Student: What surface does this 92-residue minibinder cover on its target, a cupin from Actinomycetes?

The target sequence: MPLIKSADAPTFEGPGMTATGLAAPSRGSGENSVWRFTLQAGSGGHAHAVSREEIFVALAGGARIEMDGAVADFRAGDALVIPADTVFRLSVPGDEPFEAVAVLPVGAYAQAPGGERVSPPWAQ

The starting binder: MSRYSGLSREEVRRLMARAIRAMKSGASREEKRRVVEEVLRRIAGDDLDRFIFLLELLMMLILQKYPEVPKKEVREVFREIYERAERERRRR

This is the structural model for those sequences.
Amino acid sequence: MPLIKSADAPTFEGPGMTATGLAAPSRGSGENSVWRFTLQAGSGGHAHAVSREEIFVALAGGARIEMDGAVADFRAGDALVIPADTVFRLSVPGDEPFEAVAVLPVGAYAQAPGGERVSPPWAQ
Amino acid sequence: MSRYSGLSREEVRRLMARAIRAMKSGASREEKRRVVEEVLRRIAGDDLDRFIFLLELLMMLILQKYPEVPKKEVREVFREIYERAERERRRR
Repeated sequence: MPLIKSADAPTFEGPGMTATGLAAPSRGSGENSVWRFTLQAGSGGHAHAVSREEIFVALAGGARIEMDGAVADFRAGDALVIPADTVFRLSVPGDEPFEAVAVLPVGAYAQAPGGERVSPPWAQ
Repeated sequence: MSRYSGLSREEVRRLMARAIRAMKSGASREEKRRVVEEVLRRIAGDDLDRFIFLLELLMMLILQKYPEVPKKEVREVFREIYERAERERRRR
């Protein structure tokens, strides 16, 4: 039974964020990856796009989402759908950390300048 | 202020490889930060959003493919780079 206990889930510390790898191919999921993440309070985020549709579910705090020239607040309890290949930026303008779950299809990647493809290590 | 580098994919890969070699070396953390910042600045130009994104990409690449680099070293080198870049972005 591929139950991923949060106490056993690998954590990854990055600049300005922490990710906890939940569902992933290495942990028994063939189609979707799922992770929990925290963005530091005051994070300005960064604009990027992912090759597949990504869904966020906010768990705590609030973030600002910028996408397609629109700006909105993304708060605990909300869900956010980022279409494939759509540039977005999540930022945390407030003084509390933002926590959310991300869902992304297996094989998805972000693209850097020059065409390099990179995937989250916590989703492998 | 934002601009794109005119670098080819091959040039970007060579620059990223230079940063990885520095992280694998016996250099001081300060020297590793200088090299990583220099590489990412060349790729990102004056685009701080892109710079911070590339920093995260490089971290992910090192953690996945170069486990001989201690995780603590990656965290300590990259944290200061991120904090400086974030402060600069907030001032703009």

Tutor: It covers a patch of strands and loops: target residues Glu13 to Gly16, Gly44 to His48, and Ala112 to Trp122. The binder's third helix supplies mostly hydrophobic packing, while its fourth adds polar contacts. The structures here are computed, so every effect on binding is a prediction rather than a measurement. Each variant is made from the incumbent, the best design so far, and compared with it.

Student: Does combining D49L, L57F and E86H improve binding?

Tutor: No, predicted binding is worse. On the third helix, Leu49 rests against target Val87 and Arg89, and Phe57 extends the leucine's contacts with target Ala112 and Val118 to their neighbors. On the fourth, His86 keeps the hydrogen bond to target Gly44 and adds one to target Arg89. But the binder shifts, parting its Phe53 from target His46 and its Met60 from target Pro121, which may outweigh the gains.

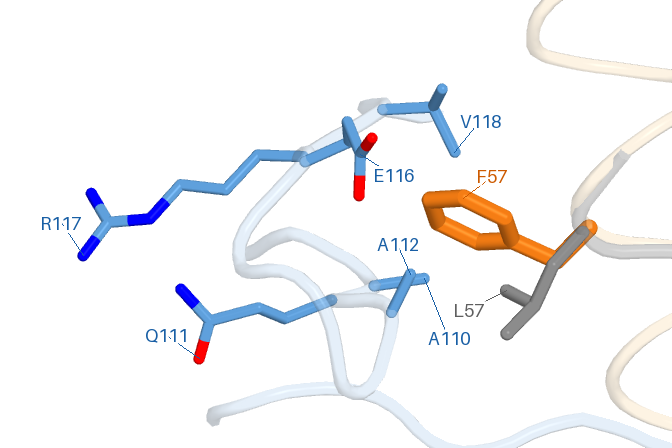
L57F, with the old side chain in gray, the new in orange, and target residues including Ala112 and Val118 in blue. In every panel, a dashed line is a polar contact in that particular model; a bond that most other predictions lack is treated as absent in the text.

Student: Does R9P with R89L make the interface more complementary?

Tutor: No, modeled binding worsens. In the incumbent, binder Arg9 and Arg89 hydrogen-bond to the backbones of target Gly114 and Gly45, respectively. Neither new side chain can do that, and proline may strain the first helix. That is inference, since the variant cannot be placed reliably on the target.

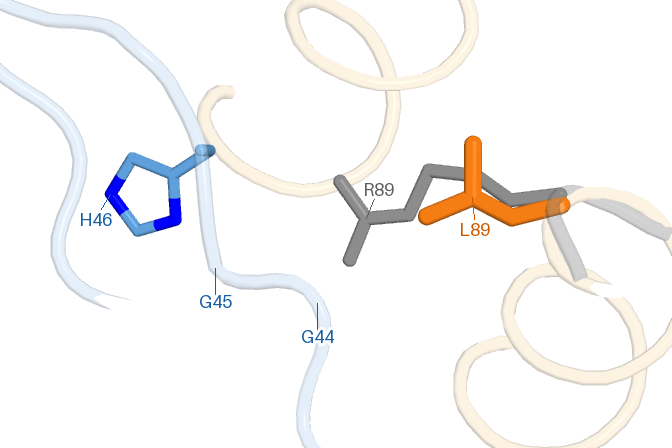
R89L overlaid on the incumbent's pose, beside target Gly44, Gly45 and His46.

Student: Will the target be bound less tightly after M60L, Y82L and R89H?

Tutor: Yes, far less tightly, by prediction. Binder Met60 normally lies against target Pro121 and Trp122, and binder Tyr82 against target Pro15 and Gly16. Both change shape while the arginine reaching target Gly45 disappears. No dependable complex emerges, and the blame cannot be divided.

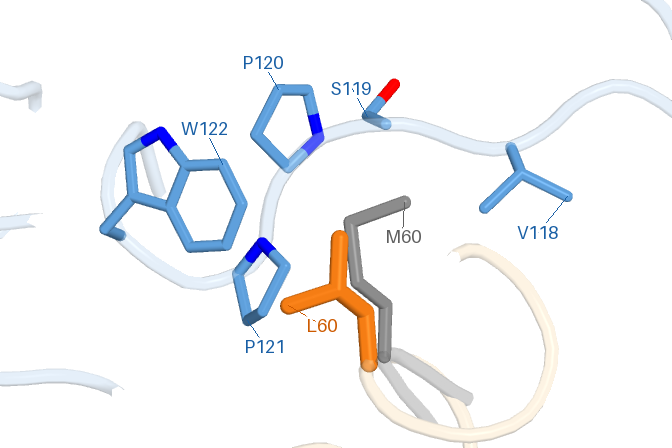
M60L overlaid on the incumbent's pose, near target Val118, Pro121 and Trp122.

Student: What happens when the binder carries F53R, L57F and I62L?

Tutor: Binding is expected to deteriorate sharply, with no clear docking position. Binder Phe53 sits against target His46 and His48, where a flexible, charged arginine may substitute poorly for a ring. However, binder Leu57 grows bulkier too, and Ile62, though lacking a lasting target contact, could matter to the fold.

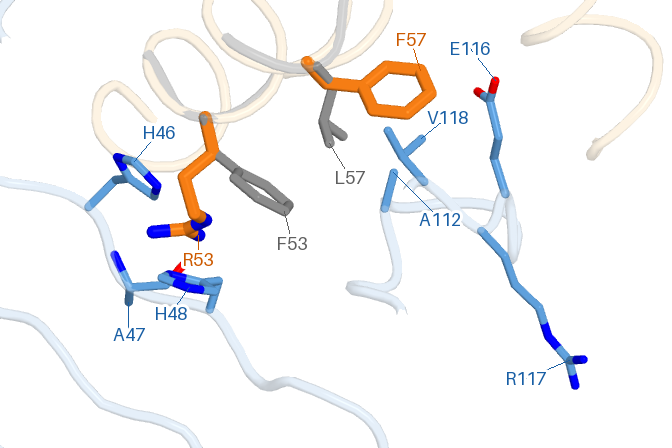
L57F and F53R overlaid on the incumbent's pose, near target His46, His48, Ala112 and Val118.

Student: Would a variant with R9Q, L55A and R75V bind more weakly than the incumbent, or more strongly?

Tutor: More weakly, the prediction says. Binder Gln9 only grazes target Gly114, where arginine made a hydrogen bond, and Ala55 gives up a faint contact with target Pro15. On the fourth helix, Val75 loses the salt bridge to target Glu13. New packing against target Pro113 apparently fails to compensate.

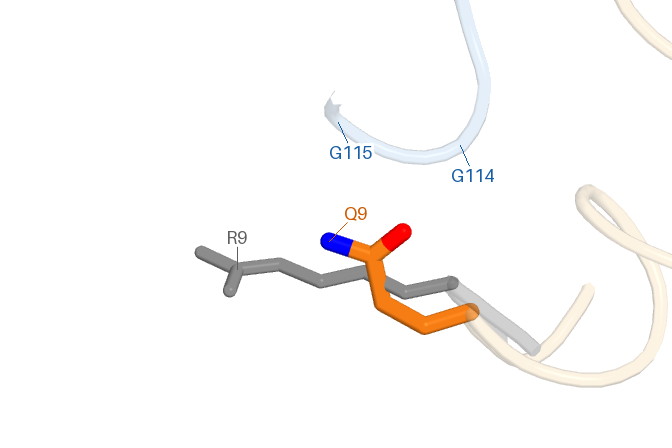
R9Q beside target Gly114 and Gly115.

Student: Does E56D with R89V improve binding?

Tutor: No, computed binding is much worse. Binder Glu56 hydrogen-bonds to target His46, and binder Arg89 to target Gly45. Aspartate may be too short for the first bond and valine's side chain cannot form the second, though the variant's placement is uncertain.

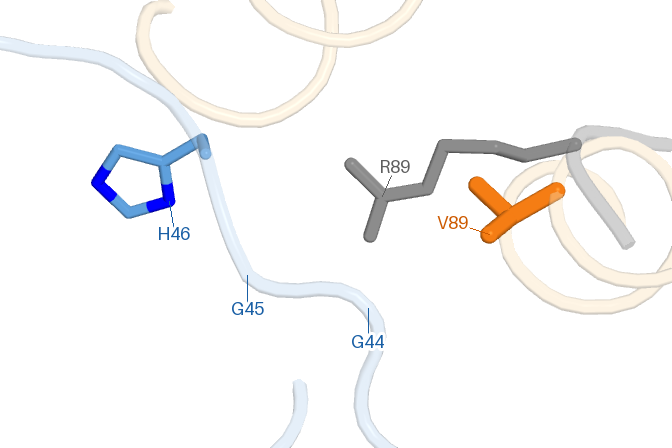
R89V overlaid on the incumbent's pose, beside target Gly44, Gly45 and His46.

Student: Do R50I and R89T improve the fit to the target?

Tutor: No, predicted binding worsens greatly, and no trustworthy pose results. Binder Arg50 has no stable target contact in the incumbent, so suspicion falls on position 89, without proof. Threonine can donate a hydrogen bond, but probably cannot reach the target's Gly45.

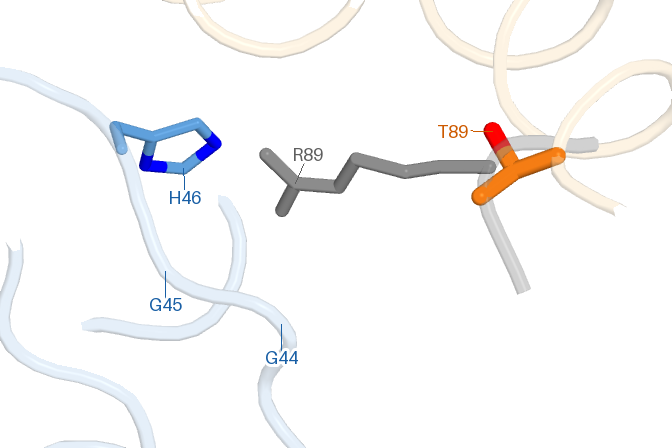
R89T with target Gly44, Gly45 and His46.

Student: Will the target be held less tightly after R89M alone?

Tutor: Yes, less tightly in the model, and this isolates the position. Binder Arg89 lies near the target's own Arg89, so removing a like charge might seem helpful. Yet the binder is left without a well-defined placement. Methionine offers length but no side-chain donor, suggesting that the bond to target Gly45 is worth the repulsion.

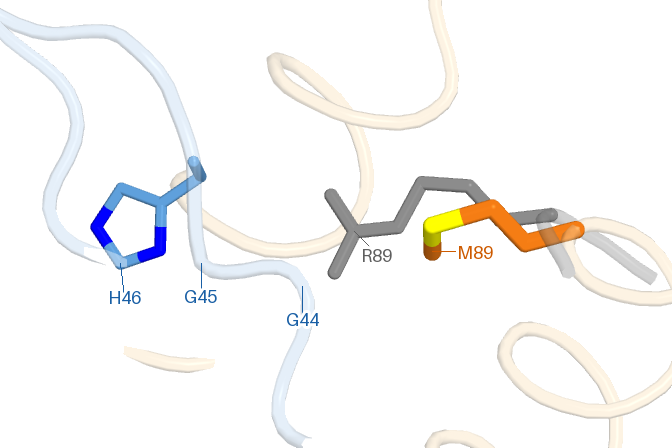
R89M overlaid on the incumbent's pose, beside target Gly44, Gly45 and His46.

Student: What becomes of binding with M60E, Y82L and E86Y?

Tutor: It is predicted to fall steeply. Binder Glu60 would bring a charge against nonpolar target Pro121 and Trp122, Leu82 removes the ring lying on target Pro15, and Tyr86 replaces the glutamate bonded to target Gly44's backbone. Any could hurt, and the geometry is too uncertain to choose.

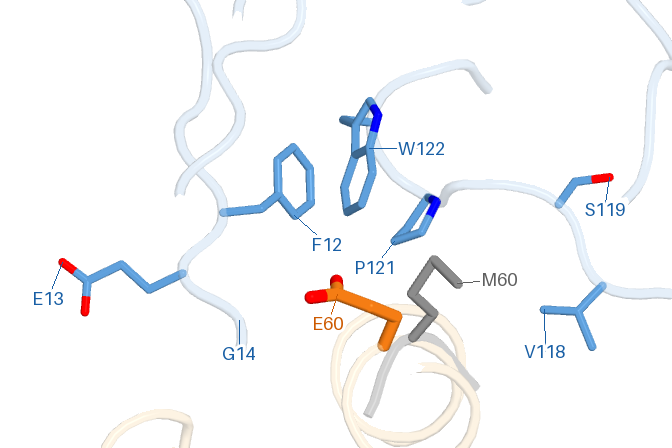
M60E overlaid on the incumbent's pose, near target Phe12, Pro121 and Trp122.

Student: Would the D49K variant be weaker than the incumbent, or stronger?

Tutor: Weaker, as modeled. Binder Asp49 only brushes target His46 and Arg89, yet the variant finds no convincing pose. Lysine would put a positive charge near that target arginine, so repulsion is plausible.

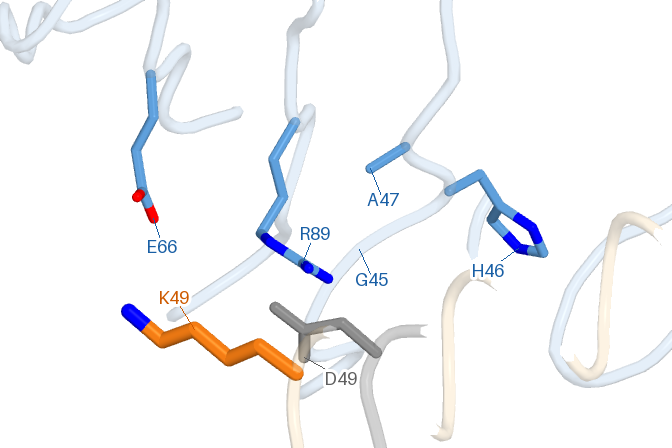
D49K with target His46, Ala47, Glu66 and Arg89.

Student: Does R89V by itself improve binding?

Tutor: No, it makes predicted binding far worse, with the docking unresolved. Short, branched valine presumably loses both the packing against target Gly44 and the bond to Gly45, and it suits helices poorly. That could explain why it costs more than methionine.

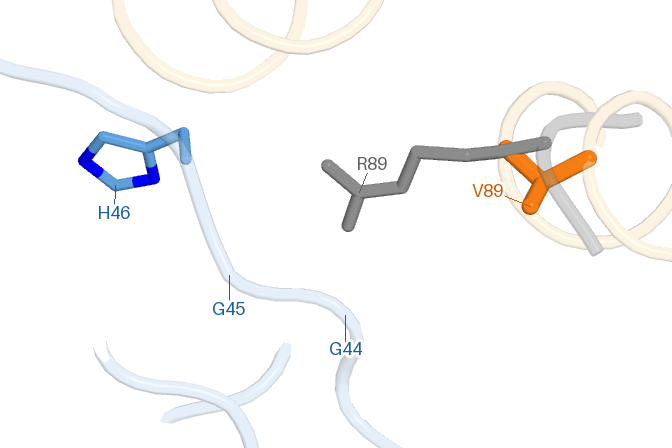
R89V overlaid on the incumbent's pose, near target Gly44, Gly45 and His46.

Student: Do E56Q and L57Y improve complementarity?

Tutor: Yes, predicted binding improves greatly, and this variant becomes the incumbent. Binder residue 56 trades its hydrogen bond with target His46 for packing against target Pro15 and Met17, nonpolar neighbors that may prefer an amide to a charge. Tyr57 retains target Val118 but not Ala112. The binder shifts: its Arg9 stops packing against target Gly114, while its Asp49 settles against target His46 and Ala47, bonding to the latter's backbone. Neither mutation earns the credit alone.

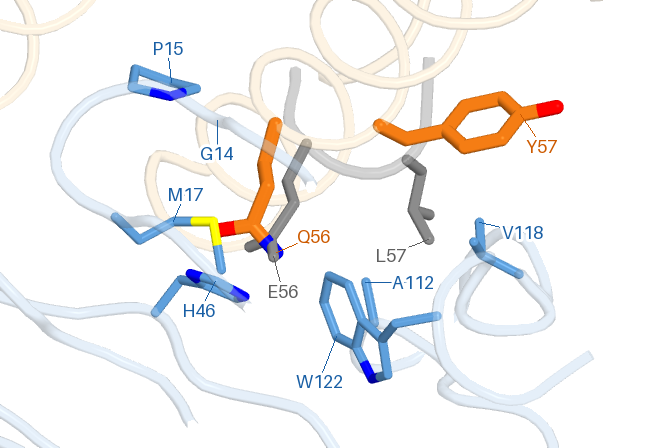
E56Q and L57Y among target Pro15, Met17, His46 and Val118.

Student: Will the grip on the target loosen after D49L and L54V?

Tutor: Yes, a much looser grip is expected, in a different pose. Binder Leu49 meets target Val87 and Arg89 but forfeits aspartate's hydrogen bond to target Ala47. The shorter Val54, also on the third helix, loses leucine's contact with target Glu116. The lost bond may have helped position that helix.

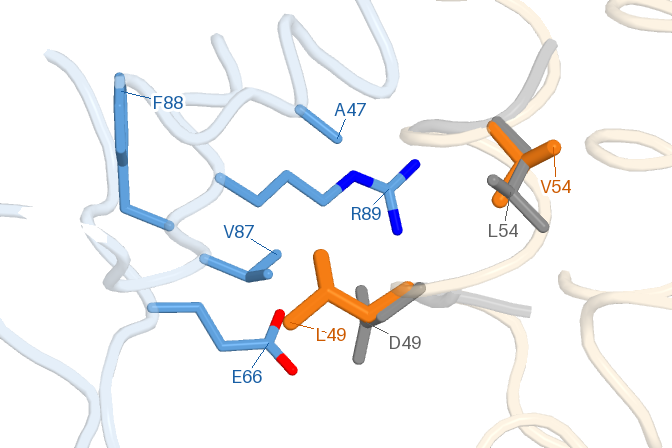
D49L and L54V with target Ala47, Val87 and Arg89.

Student: What happens when the binder carries L63G?

Tutor: Computed binding deteriorates severely. Binder Leu63 leans on target Glu13, and glycine has no side chain to replace it. The binder slides, gaining contacts with target Pro113 and Gly114 but losing Asp49's hold on target His46 and Ala47. Glycine may also loosen the third helix, which carries both positions.

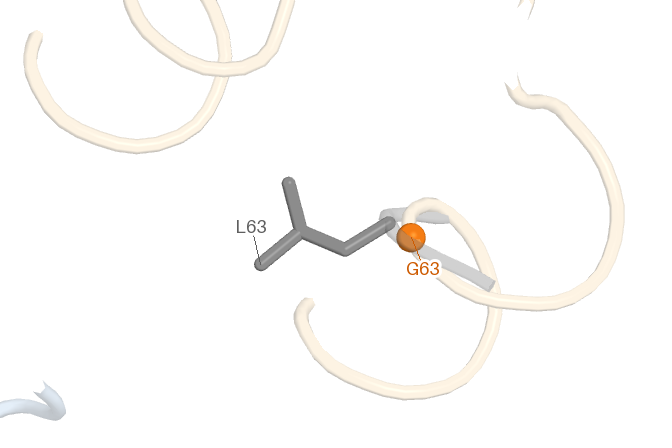
L63G, with the old binder superimposed on the new pose.

Student: Would M60I make binding weaker or stronger?

Tutor: Stronger, by prediction, so it joins E56Q and L57Y in the incumbent. Binder Ile60 touches target Pro121 and Trp122 just as methionine does, so the contacts don't explain the gain. Perhaps a less flexible hydrophobic side chain gives up less freedom on binding.

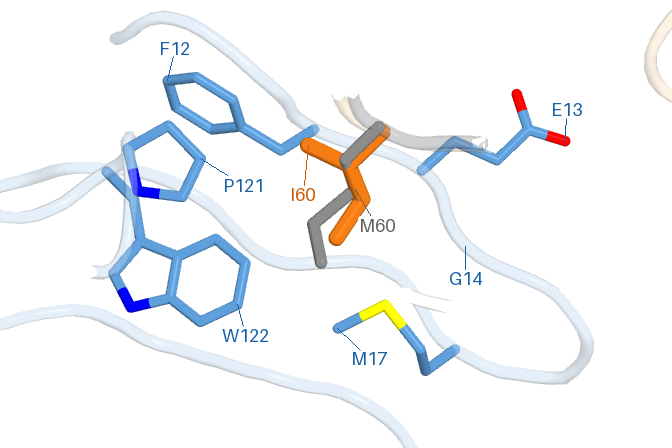
M60I among target Phe12, Met17, Pro121 and Trp122.

Student: Does L55F with Q56W improve binding?

Tutor: No, modeled binding gets worse. Binder Phe55 keeps leucine's contact with target Pro15, and Trp56 adds target Gly14 and His46 to Pro15 and Met17. But the binder moves: its Arg50 loses a salt bridge to target Glu116, its Leu54 leaves that same residue, and its Phe53 leaves target Val118. The added bulk may displace the helix.

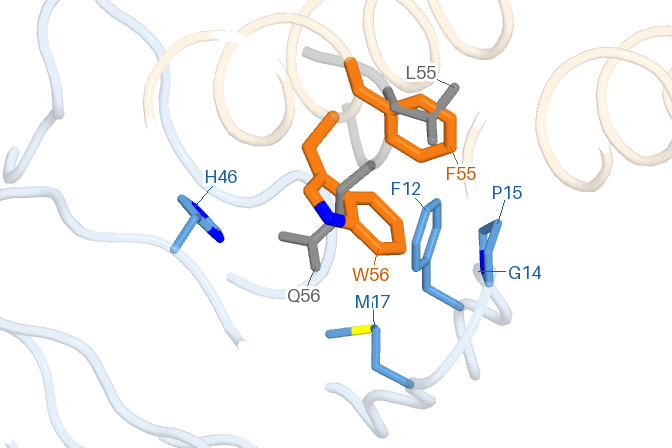
Q56W and L55F near target Gly14, Pro15, Met17 and His46.

Student: Do K24R, Y57F and L61H make a more complementary interface?

Tutor: Yes, predicted binding improves, and all three are kept. Binder Phe57, lacking tyrosine's hydroxyl, holds target Val118 and adds Pro121 and Trp122, although binder Gln56 leaves target Pro15 and Ile60 leaves target Pro121. A plain ring plausibly suits this nonpolar patch. Binder positions 24 and 61 make no persistent target contact before or after, but could contribute indirectly.

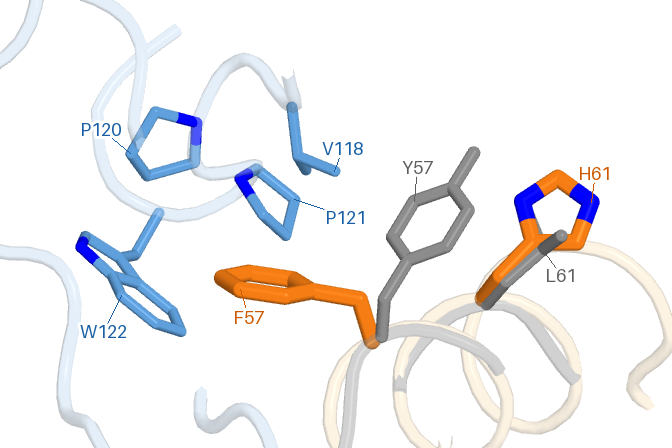
Y57F and L61H with target Val118, Pro120, Pro121 and Trp122.

Student: Which design comes out best overall?

Tutor: This last variant, predicted to bind far better than the start, with a confidently modeled interface. Its net mutations are K24R, E56Q, L57F, M60I and L61H.

Its sequence: MSRYSGLSREEVRRLMARAIRAMRSGASREEKRRVVEEVLRRIAGDDLDRFIFLLQFLMIHILQKYPEVPKKEVREVFREIYERAERERRRR

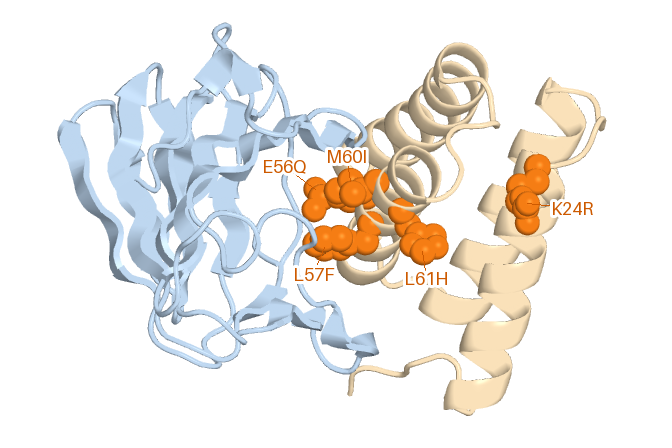
The final complex, with the target pale blue, the binder pale orange, and side chains that differ from the start as orange spheres.

Student: So what does this target want from a binder?

Tutor: The predictions favor a hydrophobic center on the third helix. Binder Phe53 lies against target His46, His48 and Val118, Phe57 against target Val118, Pro121 and Trp122, and Ile60 against target Phe12 and Trp122. Alongside, neutral Gln56 meets target Met17, Leu63 meets target Glu13, and Leu55, Met59 and Tyr82 cover target Pro15.

They also favor polar anchors around that center. Binder Asp49 bonds to target Ala47's backbone and pairs with target Arg89, binder Arg75 pairs with target Glu13, and binder Glu86 and Arg89 reach the backbone of target Gly44 and Gly45.

They argue against replacing binder Arg89, especially with valine, against lysine at 49 and glycine at 63, and, from combined mutations only, against leucine at 49, charge at 53 or 60, and extra bulk at 55 and 56. Context matters too: Phe57 appears in two losing variants as well as the best, so judge each new contact by what happens to the rest of the interface.